Engineer: How does a nanobody grip a surface that mixes acidic and basic side chains with hydrophobic patches and the exposed edge of a strand? That is the problem this site poses on dolichyl phosphate glucosyltransferase from Flavobacterium.

The target sequence, possibly one domain of the enzyme: MKVLIVDNERHILTSLGRCLSDLGYEIECCDNTRDAVNSFNAFQPDLLIADISLSVVYPMVPMINKPKANRAGLEVIQYIRNVKKVSTPVMVVSCHSDERVFNKTFELGVNDYAKMPISISDIEARAKRLTSGIDNAIFSLN

The starting nanobody: QVQLVETGGGLVQPGGSLRLSCTASGFIFEFRSMTWYRQAPGKQRELVAVIGSSGDRTNYTDSVRGRFTISRDNTKNMVYLQMNSLKPEDTAVYYCNVGRSESWGQGTQVTVSS

Folding the sequences together gives this model.
Amino acid sequence: MKVLIVDNERHILTSLGRCLSDLGYEIECCDNTRDAVNSFNAFQPDLLIADISLSVVYPMVPMINKPKANRAGLEVIQYIRNVKKVSTPVMVVSCHSDERVFNKTFELGVNDYAKMPISISDIEARAKRLTSGIDNAIFSLN
Amino acid sequence: QVQLVETGGGLVQPGGSLRLSCTASGFIFEFRSMTWYRQAPGKQRELVAVIGSSGDRTNYTDSVRGRFTISRDNTKNMVYLQMNSLKPEDTAVYYCNVGRSESWGQGTQVTVSS
Repeated sequence: MKVLIVDNERHILTSLGRCLSDLGYEIECCDNTRDAVNSFNAFQPDLLIADISLSVVYPMVPMINKPKANRAGLEVIQYIRNVKKVSTPVMVVSCHSDERVFNKTFELGVNDYAKMPISISDIEARAKRLTSGIDNAIFSLN
Repeated sequence: QVQLVETGGGLVQPGGSLRLSCTASGFIFEFRSMTWYRQAPGKQRELVAVIGSSGDRTNYTDSVRGRFTISRDNTKNMVYLQMNSLKPEDTAVYYCNVGRSESWGQGTQVTVSS
């Protein structure tokens, strides 16, 4: 199973990427929009894991003393939903429990929302549910 | 910024071998698939080989399958193309790429002639 991970924090990307790779997933990780769009088109992932919370909480230009705004997760989701018009499963992982983040995920047609901290076993369970054609297709149609 | 530098091209006789190298930077190399393309004079650039991020999965265009081998070294941020049993129709400029991005290096010329 192929998983694309998009986040602005490289240490989070490499840590999660290695953990999921050790579980047998084929992984690509991207920390910017251009790379993420390229990866989505070339890699054809079965699942997208993205953090969009910084884009929703800090929509303005980044300031020196604040976390750098990263819109890669949001922009790649918008690309696959609005430009490519595909239903690739999307899991959003966020360290914020802000209603604006939750409402934005609903508007984008995101399939799962998970709050950090989150265990690798929980991510794996969610990934299996989201990419199970039999389980997801049966329940979604019903 | 994506940077790609191809080396190892040259002039070789039919049936010969060459090993191309590509040094890559500006992305998380360990977690991105890499490709080789080639472009012959007057032709469109075409896909030659692809390798997954771990190096465990590869694929090739039919005209090179069994003759070319793509590999990578994630500790050195390098991708390689071993080209064996070279034919005149393999003559081209060879390019590496990250996935199928629009960022290109200068390429390396491979010329196969008697």

Analyst: Every structure and binding outcome here is computed, not measured. Numbering runs sequentially along each chain, with no antibody scheme.

At the start, CDR1 makes most of the contacts. Its F31 lies between a target helix and strand, E30 pairs with the target's R18, and R32 and S33 meet the target's E28. From CDR2, S53 reaches the backbone of the target's I27, and R57 pairs with the target's E26.

Engineer: Is the interaction with the target likely to be reinforced by G52N/R100G?

Analyst: Yes, it is predicted to be reinforced, and this variant becomes the template, the best design so far and the base for further mutations. In CDR2, G52 only grazes the target's E26, whereas asparagine has a side chain to rest against it. In CDR3, R100 leans on the target's A42, while glycine just skims N38 and A42. Either the added contact or the removal of a bulky charge could be responsible.

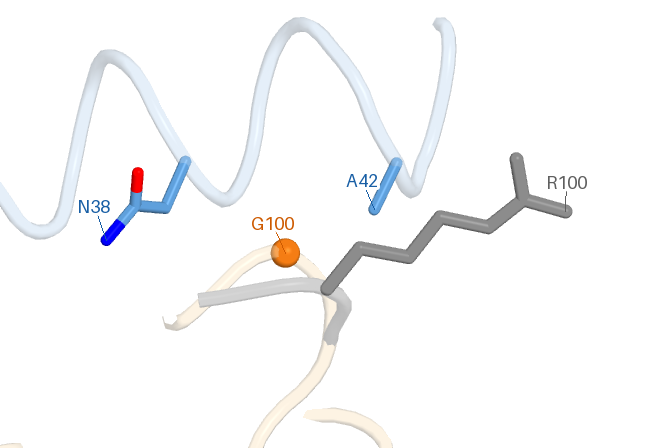
R100G beside the target's N38 and A42, with the old side chain gray, the new one orange and target residues blue. Only one of the repeated predictions is pictured each time, with dashes for its possible hydrogen bonds; the description keeps to bonds found in a majority of the models.

Engineer: Does the I28M variant hold on to the target more tightly?

Analyst: In the model, yes, so M28 joins the template. The template's I28, in CDR1, contacts the target's C29. Methionine keeps that contact and also reaches R10 and L13 on the neighbouring helix. Its longer, unbranched chain probably fits this hydrophobic patch better.

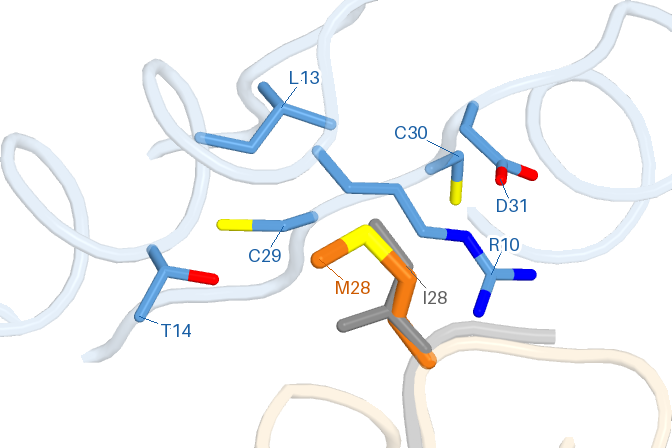
I28M among the target's R10, L13 and C29.

Engineer: Would R32Q hurt the binder's grip?

Analyst: Yes, predicted binding weakens sharply. The binder's R32 lies against the target's E28, C30 and S39 and forms salt bridges with both E28 and D35. With glutamine, no reliable bound arrangement emerges. A shorter, neutral side chain presumably cannot satisfy the two acids.

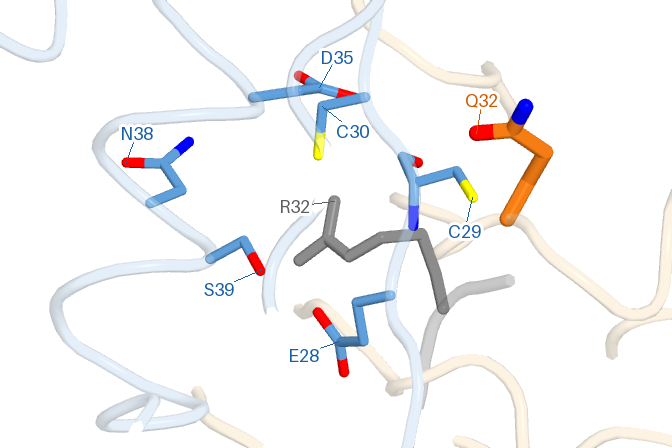
R32Q near the target's E28, D35 and S39.

Engineer: How's binding affected by F27D?

Analyst: Very negatively, by prediction. F27 in CDR1 only brushes the target's R10 and D35, yet the aspartate variant has no dependable pose. Such light contacts don't explain the loss. The ring may support the loop's shape, or the new charge may be repelled by D35.

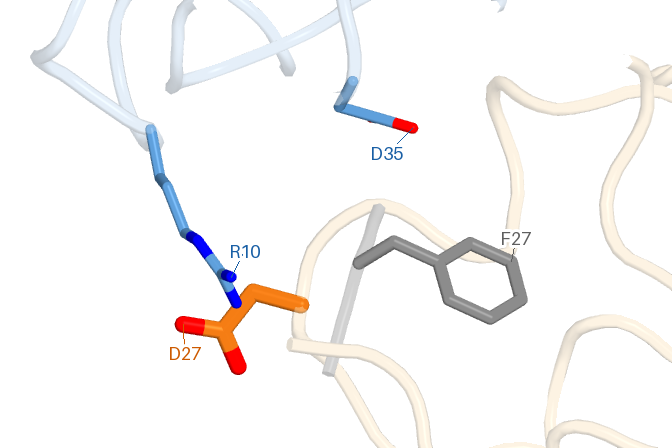
F27D near the target's R10 and D35, with the variant overlaid on the template's pose.

Engineer: Is M28D/S103L likely to strengthen the interaction?

Analyst: No, it is likely to undermine it badly. The model cannot place this variant with confidence. Aspartate puts a short, charged group where methionine covers the target's L13 and C29, a plausible cost. But S103 in CDR3, which skims the target's R34, changes too, so the blame can't be assigned.

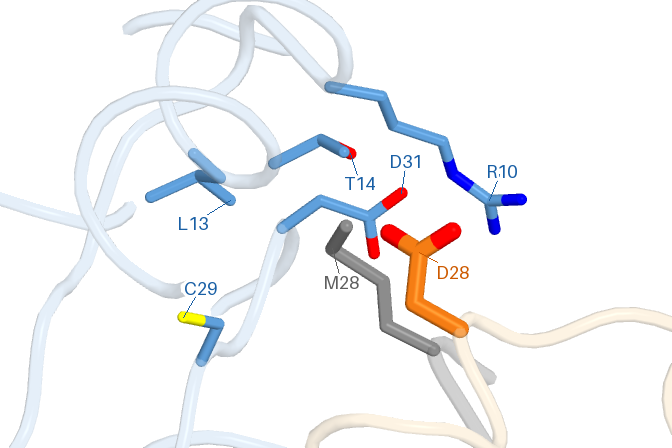
M28D near the target's R10, L13 and C29, overlaid on the template's pose.

Engineer: Does the F27Y/S33V variant grip more tightly?

Analyst: Seemingly not; its predicted grip loosens greatly, and its placement is uncertain. The binder's S33 hydrogen-bonds to the target's E28 through both backbone and side chain, and valine lacks the hydroxyl for the latter. Tyrosine adds a hydroxyl to the ring at binder position 27. Either change could be at fault.

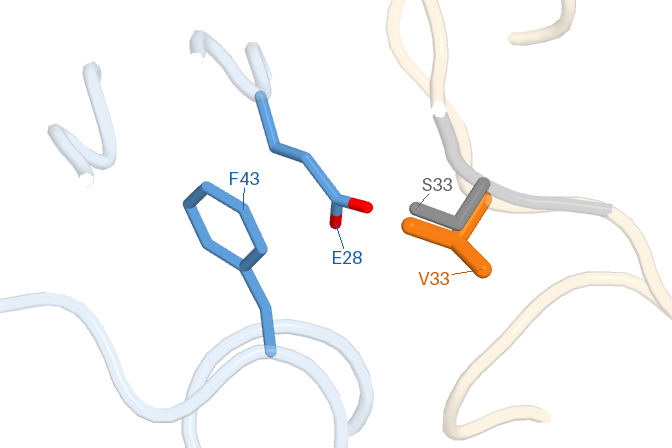
S33V near the target's E28 and F43, overlaid on the template's pose.

Engineer: Would R32K hurt the hold on the target?

Analyst: Yes, it is expected to weaken binding severely, leaving no trustworthy pose. Lysine keeps the positive charge, so charge alone appears insufficient. Taken with the glutamine result, this suggests that arginine's reach and broad guanidinium group are what let it bridge the target's E28 and D35.

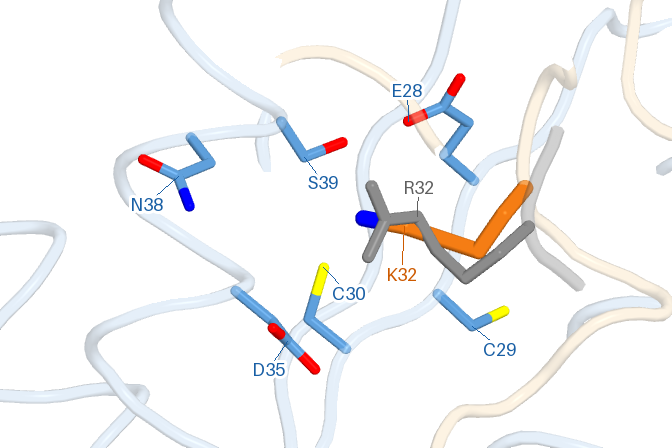
R32K near the target's E28, D35 and S39.

Engineer: What does M28I/S33A do to binding?

Analyst: It lowers predicted binding. Isoleucine touches the target's R10, C29 and D31 but loses L13. Alanine keeps the backbone hydrogen bond to the target's E28 and drops the side-chain one, and the binder's R32 slips off C30. We already know isoleucine trails methionine here, so alanine's own share is unclear.

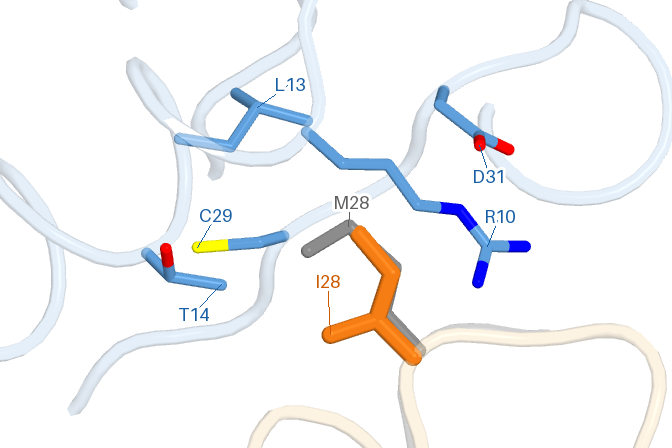
M28I among the target's R10, L13, C29 and D31.

Engineer: Is F31R likely to reinforce the interaction?

Analyst: No, it is predicted to undermine it drastically. The binder's F31 nestles against T14, G17 and R18 on the target's helix and I27, E28 and C29 on its strand, with a backbone-to-backbone hydrogen bond to C29. Arginine gives no convincing complex, probably because it brings positive charge into a largely nonpolar niche beside R18.

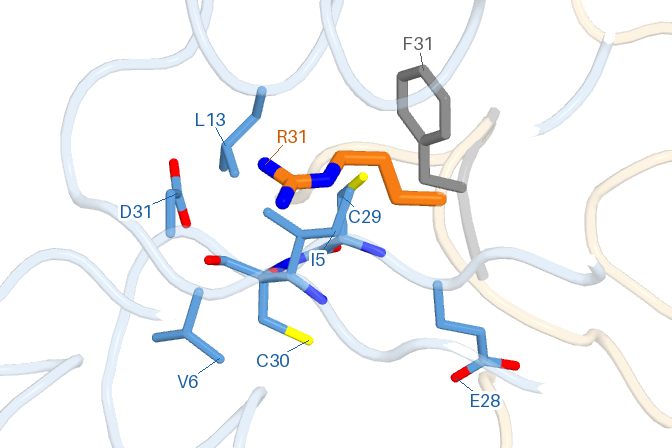
F31R near the target's L13, E28 and C29, overlaid on the template's pose.

Engineer: Does the F31Y variant hold on more tightly?

Analyst: Seemingly not; the modelled grip loosens, though less than with arginine. Tyrosine keeps the target's T14, R18 and C29, including the backbone bond, and adds a hydrogen bond to R18. However, it loses G17, I27 and E28, while the binder's M28 trades L13 for C30. The hydroxyl appears to cost more in fit than its bond repays.

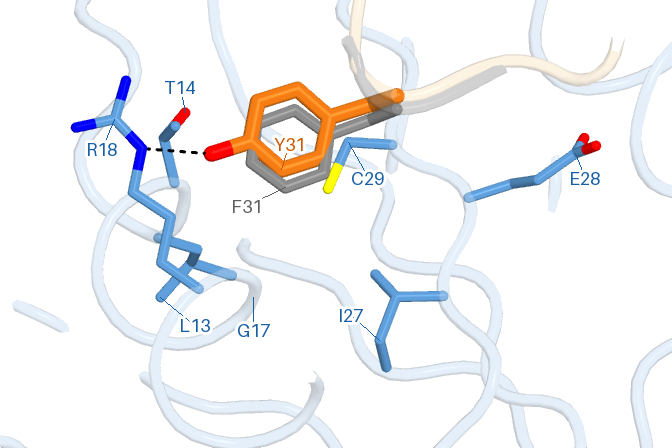
F31Y among the target's T14, G17, R18 and C29.

Engineer: Would R57Q hurt the binder's grip?

Analyst: Yes, computed binding falls steeply, and the docking becomes unreliable. R57 in CDR2 forms a salt bridge with the target's E26. Glutamine can hydrogen-bond but offers no opposite charge, so that ion pair looks like an important anchor.

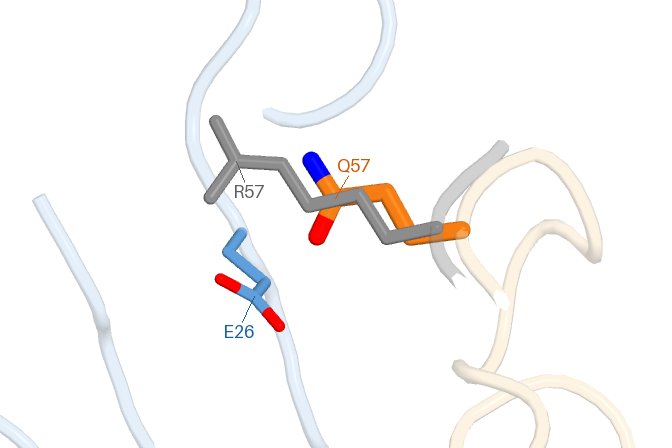
R57Q near the target's E26.

Engineer: How's binding affected by S53T/S103L?

Analyst: Very negatively, in the prediction. The binder's S53 hydrogen-bonds to the backbone of the target's I27, whereas threonine only grazes I27 and E28, perhaps because its methyl misaligns the hydroxyl. Leucine now rests on the target's R34, and the binder's M28 gains C30. The lost bond is a suspect, but neither mutation is tested alone.

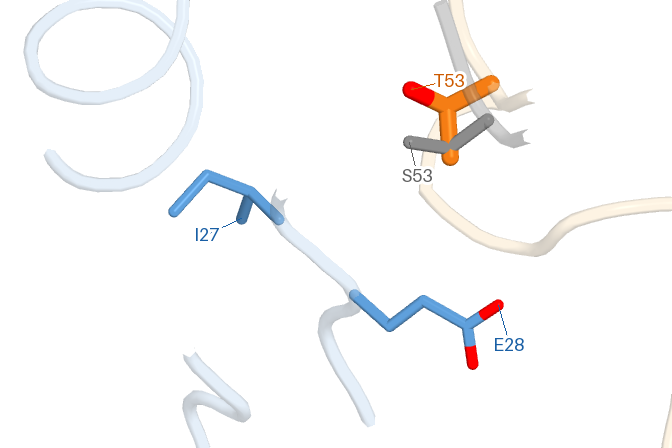
S53T beside the target's I27 and E28.

Engineer: Is the interaction likely to be reinforced by M28I/G100L?

Analyst: No, it is likely weakened. Isoleucine again keeps the target's R10 and C29 without reaching L13. Leucine in CDR3 settles against the target's N41 and A42, more contact than glycine makes. Whatever leucine contributes, it does not make up for giving up methionine.

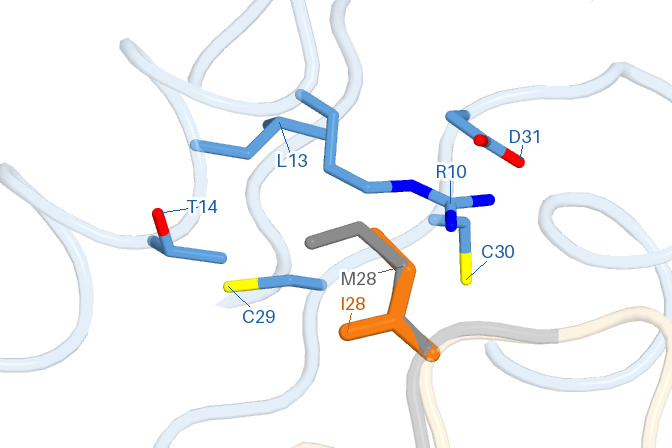
M28I beside the target's R10, L13 and C29.

Engineer: Does the S54E/G100P variant bind more tightly?

Analyst: Seemingly not; its predicted hold is far weaker, with no settled pose. S54 in CDR2 has no consistent target contact, and G100 only skims the target's N38 and A42, so contacts offer little explanation. Glutamate adds negative charge to a loop facing an acidic strand, and proline restricts the CDR3 backbone. Either might matter.

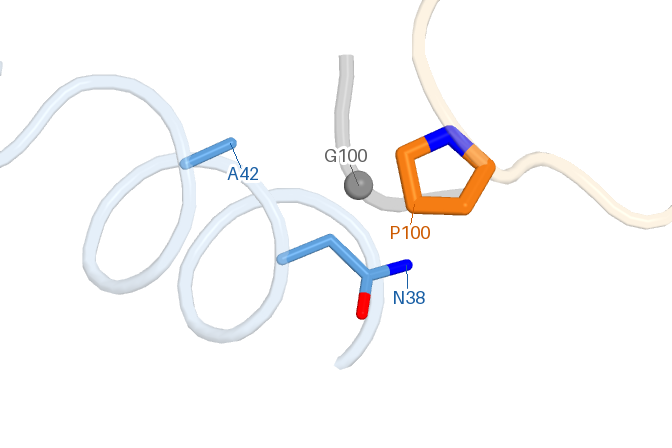
G100P near the target's N38 and A42.

Engineer: Would V50L/E102N hurt the grip?

Analyst: No, it is predicted to improve it greatly, and both mutations enter the template. Neither position 50 in CDR2 nor 102 in CDR3 steadily touches the target, before or after. The binder's R32 now lies against the target's D35 as well as pairing with its charge, but that hardly explains so large a gain. Leucine may support the loops, or removing glutamate may ease repulsion from the target's acids.

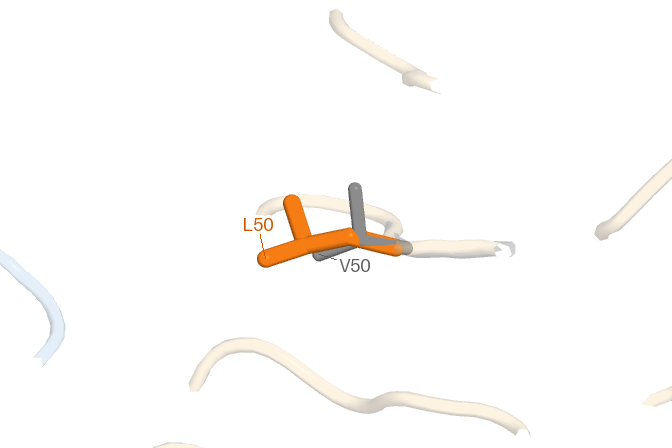
V50L, with no target residue close enough to be drawn.

Engineer: Which design comes out best overall?

Analyst: That variant, carrying I28M/V50L/G52N/R100G/E102N. Its modelled interface is confident, and its predicted binding is far better than the start's.

Its sequence: QVQLVETGGGLVQPGGSLRLSCTASGFMFEFRSMTWYRQAPGKQRELVALINSSGDRTNYTDSVRGRFTISRDNTKNMVYLQMNSLKPEDTAVYYCNVGGSNSWGQGTQVTVSS

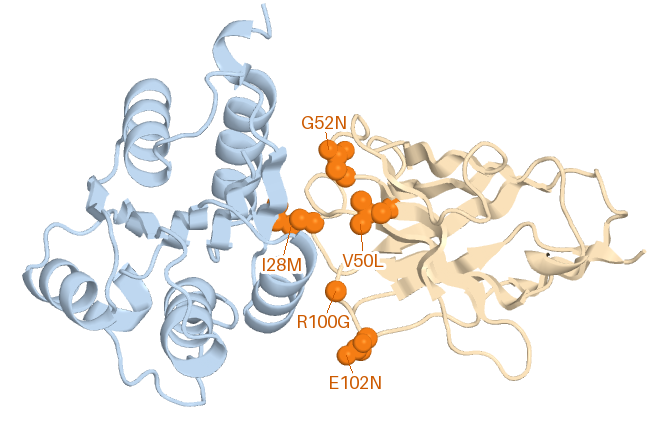
The final complex, with the target pale blue, the binder pale orange and side chains that differ from the start as orange spheres.

Engineer: So what does this target want from a binder?

Analyst: The predictions favor a close-fitting CDR1: flexible, hydrophobic methionine at 28 reaching the target's L13 and C29, phenylalanine at 31 between helix and strand, and arginine at 32 spanning the target's E28 and D35. They also favor arginine at 57 opposite the target's E26. Small serines at 33 and 53 supply hydrogen bonds to the strand, though the evidence for them comes from paired mutations. The binder's E30 keeps its salt bridge to the target's R18 but is never varied.

Away from these anchors, the predictions favor N52 with G100 and L50 with N102, each as a pair. They argue against aspartate in place of F27, charge or a hydroxyl at 31, and replacing either anchoring arginine with glutamine. Even close substitutes, such as lysine at 32 or isoleucine at 28, are expected to cost binding.